Nanobody substitutions against a Bacillus DUF2314 domain

A binder for this site has to cover exposed hydrophobic and aromatic side chains that lie among acidic residues, on a surface made of loops, strands and a little helix. Burying the nonpolar groups is favorable, but any charge or backbone group covered along with them needs a partner to replace the water it loses. The target is a DUF2314 domain-containing protein from Bacillus, possibly just one domain of it, and the binder is a 118-residue nanobody. All structures and effects here come from computer prediction, with nothing measured.

Target sequence: MTWYLDNVYELNKEAPYTFYLPSSEVLEKLKVGDLVKLIFVSKNEEEDGFNGERMWVEIIERNEKKFVGELSNEPYRLDLKIGDKISFGMENICGARRSRVSNAGA

Starting nanobody: EVQLQESGGGLVQAGGSLRLSCAASGSVFSILSSGWYRQAPGKQREVVAVIDTDGKTNYVDSVKGRFTISRDNAKNTVYLQMNSLKPEDTAVYYCNVYDSRFRLPLEWGKGTLVTVSS

Numbering runs sequentially along each chain and follows no antibody scheme. Substitutions are always in the binder, and each mutant is built from and compared with the incumbent, the best design so far.

The starting nanobody engages mainly through CDR3. Its F102 lies against target L11, E14, A15 and F19, and its L104 against target F19, I39 and G52 to R54. Binder R103 pairs its backbone with target N51 and G52, while binder Y37, N96, Y98, R103, P105 and W108 gather around target F50.

N96W/F102M/L104G/L106S, all in CDR3, is predicted to bind far worse. The mutant cannot be placed reliably, so its contacts are unknown. It removes the F102 ring and the L104 side chain, adds bulk beside target F50 and puts a small polar group where L106 met target T18. Lost nonpolar burial is a plausible cause, though the four effects cannot be separated.

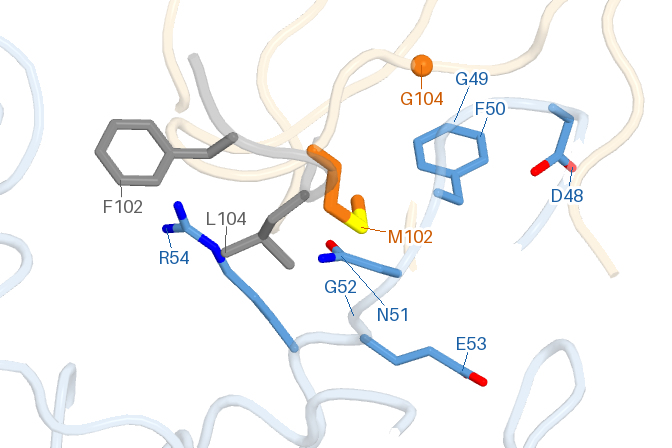
F102M and L104G with target D48 through R54; close-ups show old side chains in gray, new ones in orange and target residues in blue. In every panel, a dashed line is a polar contact in that particular model; the discussion ignores those that don't recur across predictions.

With N58K/R101K, predicted affinity decreases, and the binding geometry becomes uncertain. N58 in CDR2 has no stable contact, and R101 in CDR3 only grazes target E14 and A15, keeping its charge as lysine. These sparse contacts do not explain the loss.

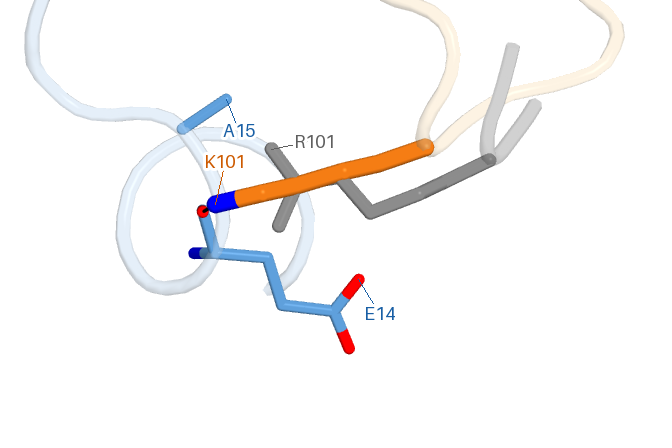
R101K with target E14 and A15.

V28G/I31A/D99G/L106D is predicted to destabilize the complex greatly, leaving no dependable pose. V28 and I31 in CDR1 only brush target Y17, but D99 hydrogen-bonds to target T18 and L106 rests against it. Glycine cannot make that side-chain bond, and aspartate brings a charge to a nonpolar contact; either may contribute.

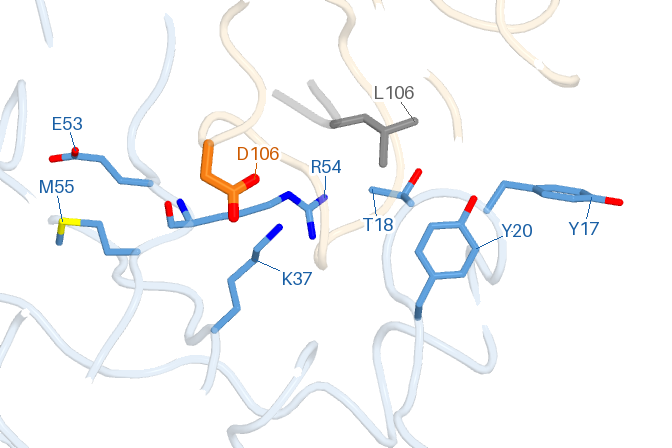
L106D, laid onto the earlier design's pose, with target Y17, T18, Y20 and R54.

R101L/L106F brings a large drop in predicted affinity, again without a settled placement. Leucine removes a positive charge near target E14, and phenylalanine may be too bulky for the place L106 occupies by target T18. Added hydrophobicity alone is evidently no guarantee.

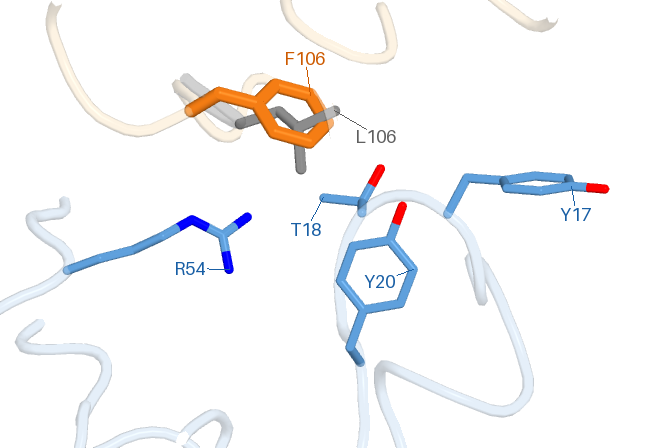
L106F, laid onto the earlier design's pose, with target Y17, T18, Y20 and R54.

N58K/P105L is predicted to bind far better and becomes the incumbent. P105 lay against target F50, with a backbone hydrogen bond to target R54. L105 keeps F50, reaches target E53 and forms a backbone-to-backbone bond with target G52. Leucine has the amide hydrogen that proline lacks, which plausibly extends the pairing along the target strand. K58 only skims target E47.

The nanobody also shifts. Framework Y37 gains a hydrogen bond to target D48 and contact with target Y76, and binder Y98 meets target G49. Binder N96 loosens from target F50, and F102 and L104 leave target F19. The contacts point toward P105L as the main cause, but it is not tested alone.

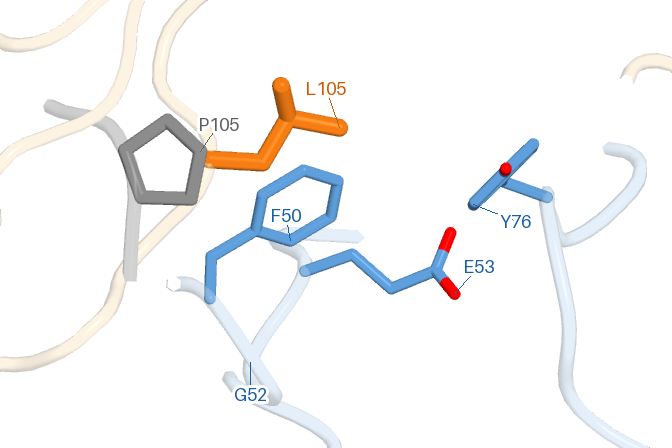
P105L with target F50, G52, E53 and Y76.

Predicted affinity decreases with L104F/L105A. F104 reaches target L11 and F19 but gives up target E53, while A105 retains target F50 and loses both E53 and the G52 backbone bond. In the shifted pose, binder L32, D99 and R101 gain contacts around target T18 and E14, but Y37 and Y98 lose their recent gains. Alanine also has an amide hydrogen, so the pairing seems to depend on side-chain fit at 104 or 105 as well.

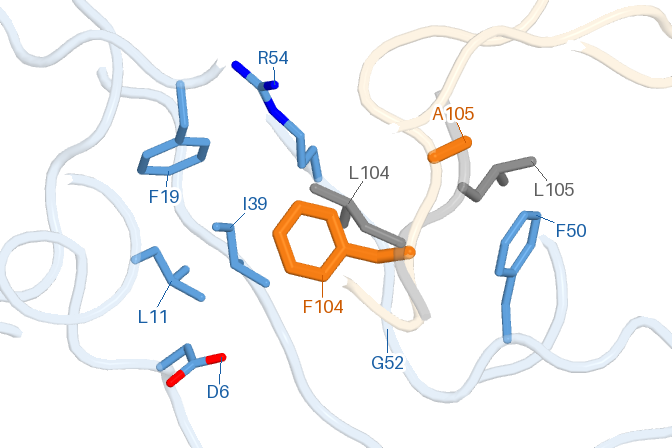
L104F and L105A with target L11, F19, I39, F50, G52 and R54.

D52T/D99L/S100P/R101K is predicted to stabilize the complex, and all four substitutions join the incumbent. Positions 52, in CDR2, and 100 make no lasting contact before or after. D99, by now out of contact, becomes a leucine that lightly touches target T18 and F19, while K101 trades the arginine's hydrogen bond to target T18 for a glancing approach to target E14. Binder F102 and L104 regain target F19.

Removing two aspartates may suit an acidic target, and proline may steady the loop, but no single cause is isolated. N58K and R101K, unfavorable as a pair in the starting design, are now both carried forward, a reminder that an outcome belongs to its whole sequence.

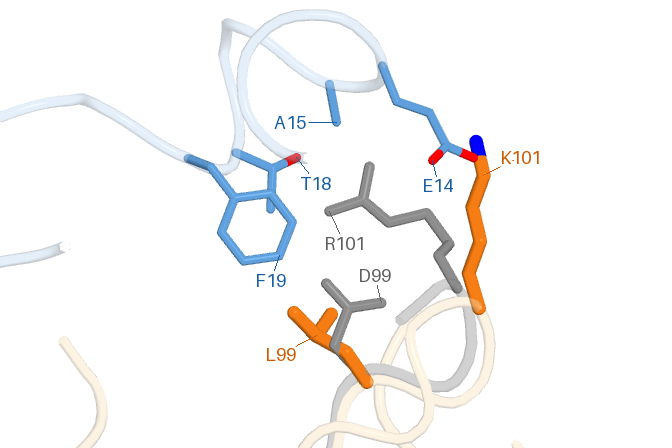
R101K and D99L with target E14, A15, T18 and F19.

Y98D/L105F is predicted to bind far worse, and no trustworthy arrangement emerges. Y98 hydrogen-bonded to the backbone of target D48 and covered target G49 and F50. Aspartate removes that ring and may be repelled by the acidic loop, while the larger F105 could crowd target F50.

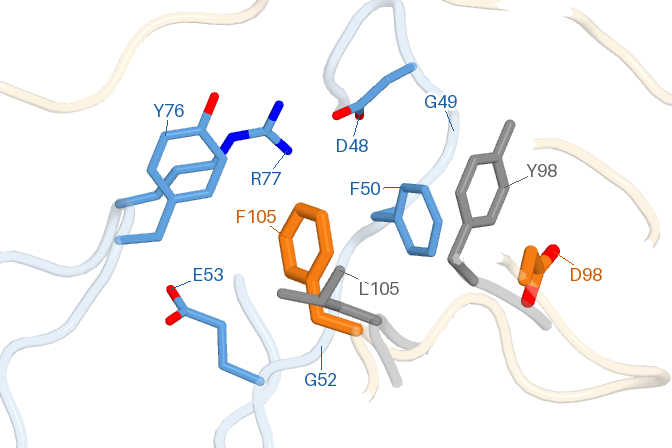
L105F and Y98D with target D48, G49, F50, G52 and E53.

For Y98H/K101I, predicted affinity falls steeply. H98 still meets target F50 but loses target G49 and the bond to the D48 backbone, suggesting that histidine lacks tyrosine's reach. I101 gives up the faint contact with target E14, and binder L104 slips off target F19.

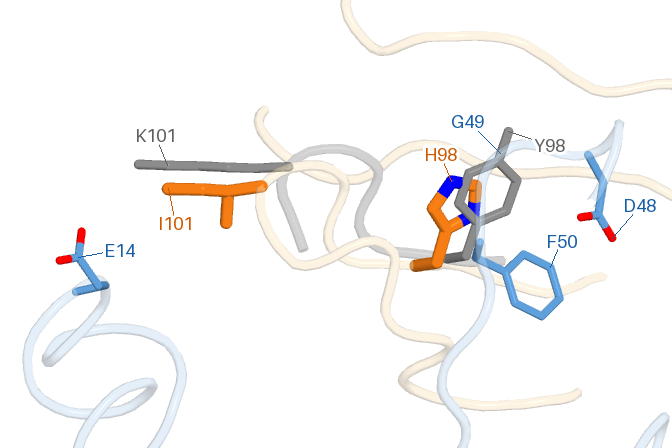
Y98H and K101I with target E14, D48, G49 and F50.

N96D/L104R/L105T/L106S is predicted to destabilize the complex severely, with the pose left unresolved. Arginine puts a charge where L104 sat among target F19, I39 and R54, and D96 adds another near target F50. Smaller polar residues replace L105, which lay on target F50, and L106, whose backbone now bonds to target R54. The loop is probably too polar for the surface it must cover.

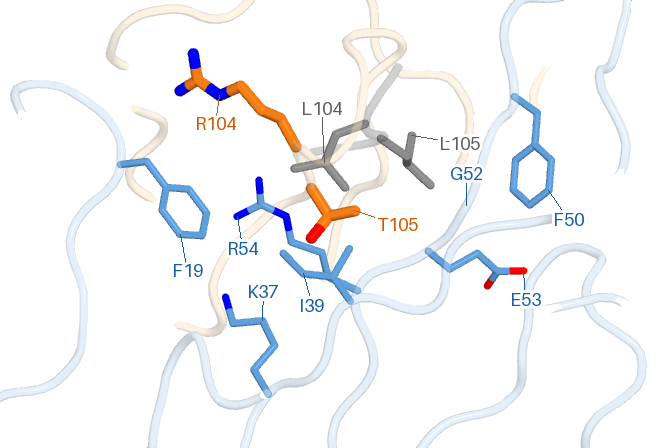
L104R and L105T with target F19, I39, F50, G52, E53 and R54.

K58H/F102V/R103L/L105T likewise is predicted to bind far worse and cannot be positioned with confidence. K58 had little to lose at target E47. Valine, however, is small for the F102 patch around target L11 and F19, and the branched L103 and T105 may fit poorly where the loop pairs with target N51 and G52.

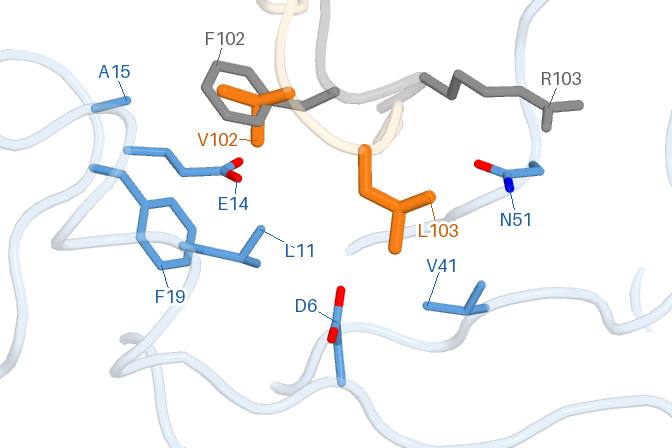
R103L and F102V with target L11, E14, A15, F19 and N51.

Y98N/R103A causes a large decrease in predicted affinity. N98 holds only target F50, and A103 loses all of the arginine's contacts, including the backbone bonds to target N51 and G52. The pose moves, binder L104 leaves target F19, and a new salt bridge from binder E107 to target K37 does not compensate. Side chains appear to hold the backbone pairing in position.

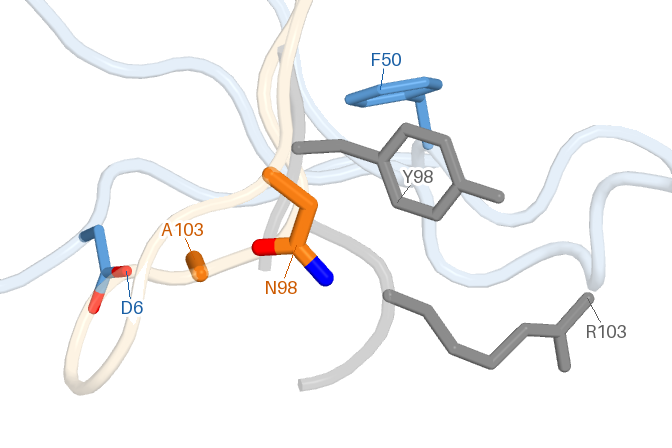
R103A and Y98N with target D6 and F50, the old binder laid onto the new pose.

I31L/K56S leaves predicted affinity essentially unchanged, and the incumbent stays. Neither the CDR1 position nor the CDR2 position has a persistent target contact in either design, which fits the neutral result.

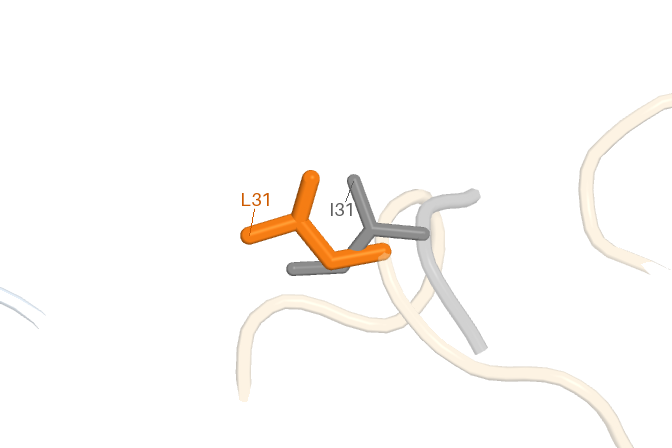
I31L, with no target residue close enough to be drawn.

F102K/R103S/L104I/L106V is predicted to weaken binding greatly. K102 forms salt bridges with target D6 and E10 and keeps target L11, but leaves E14, A15 and F19. S103 preserves the backbone pairing, I104 loses target E53 and R54, and V106 adds target T18. Binder Y37 and W108 move onto target F50 and L99 onto target F19, while binder Y37, V50 and Y98 lose bonds or contact with target D48. Exposed salt bridges seem a poor exchange for the ring's burial and the hold on D48.

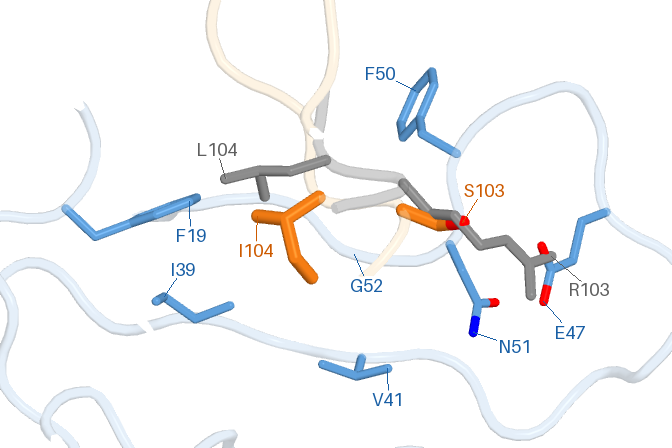
L104I and R103S with target F19, I39, F50, N51 and G52.

With Y98F/L99M/F102W/L105F, the complex is predicted to be much less stable, although most contacts survive. F98 still covers target G49 and F50 but lacks the hydroxyl for the D48 backbone bond. W102 gains a hydrogen bond to target E14 and loses target F19, as does M99. F105 keeps the leucine's contacts. The missing hydroxyl and reduced coverage of target F19 are the visible suspects.

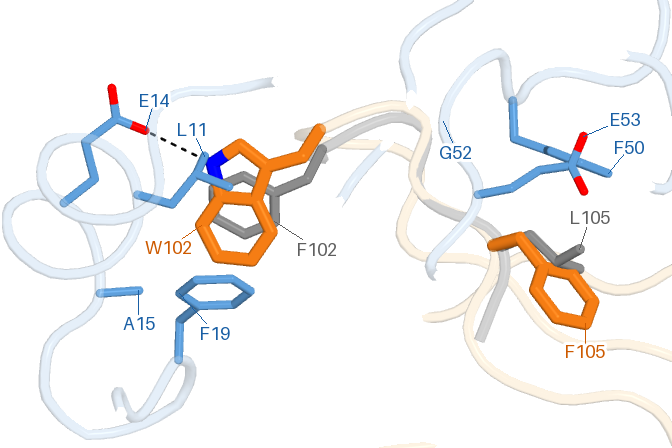
F102W and L105F with target L11, E14, A15, F19, F50 and G52.

L99F/P105, that is, the substitutions L99F/L105P, is predicted to bind far worse. F99 settles against target T18, while the restored proline exchanges the backbone bond with target G52 for one with target R54. Binder Y37 and W108 return to target F50, and Y37, V50 and Y98 lose their interactions with target D48. This resembles the starting interface and supports a role for the amide hydrogen at 105, though F99 may share responsibility.

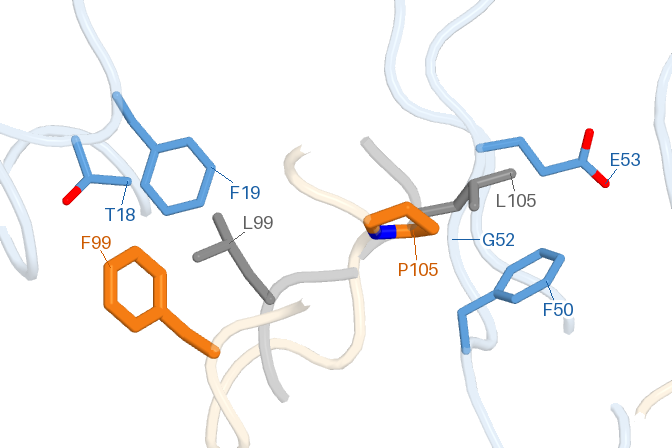
L105P and L99F with target T18, F19, F50, G52 and E53.

Predicted affinity decreases sharply with R103K/L106F, and the binding mode is undefined. Lysine keeps the charge but lacks arginine's flat guanidinium group, which may matter beside target F50 and N51. L106F appears in both this and an earlier unfavorable mutant, so a ring may disturb this position next to target R54, but it is never isolated.

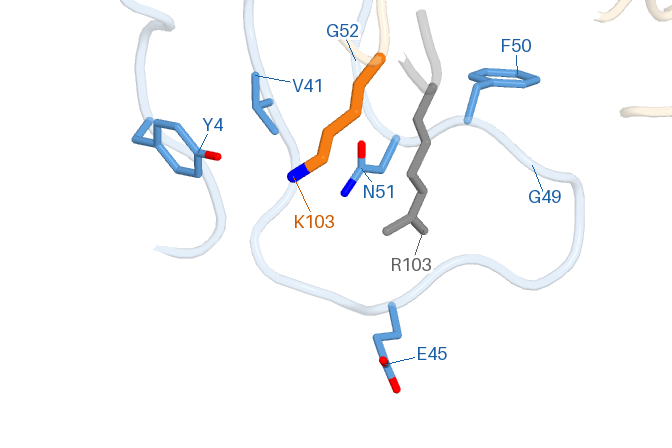
R103K with target G49, F50, N51 and G52.

The best design overall is the incumbent carrying D52T/N58K/D99L/S100P/R101K/P105L. It is predicted to bind far better than the starting nanobody, with moderate confidence in the modelled interface.

Final nanobody: EVQLQESGGGLVQAGGSLRLSCAASGSVFSILSSGWYRQAPGKQREVVAVITTDGKTKYVDSVKGRFTISRDNAKNTVYLQMNSLKPEDTAVYYCNVYLPKFRLLLEWGKGTLVTVSS

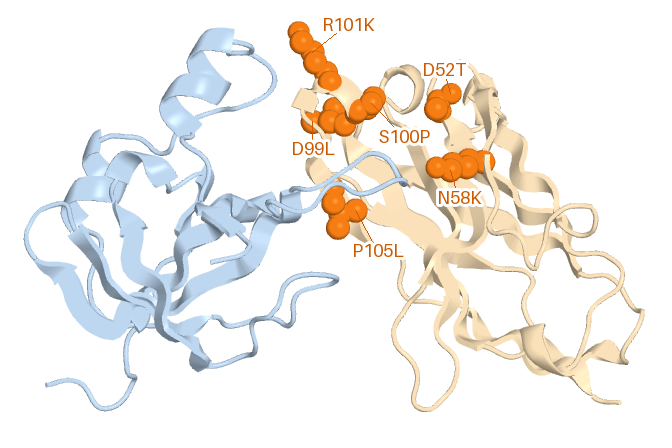
The final complex, with the target in pale blue, the binder in pale orange and side chains that differ from the start as orange spheres.

The predictions favor a CDR3 that pairs its backbone with target N51, G52 and R54 while covering the nonpolar surface on either side. They favor phenylalanine at binder 102 against target L11, A15 and F19, leucine at 104 against target F19 and I39, and arginine at 103 beside target F50. Position 105 fares best as leucine, offering both contact with F50 and an amide hydrogen, and 106 also stays leucine. Tyrosines at binder 37 and 98 supply hydrogen bonds to target D48, with binder V50 alongside, while framework Y37, R45 and W108 meet target Y76.

The predictions argue against proline at 105, loss of the tyrosine at 98, charged or much smaller residues at 102 and 104, and larger rings at 102 and 104 to 106. Binder 31 and 56 appear tolerant. Because every mutant combines substitutions, these preferences are inferences, best supported where a lost contact recurs, as at target D48 and F19.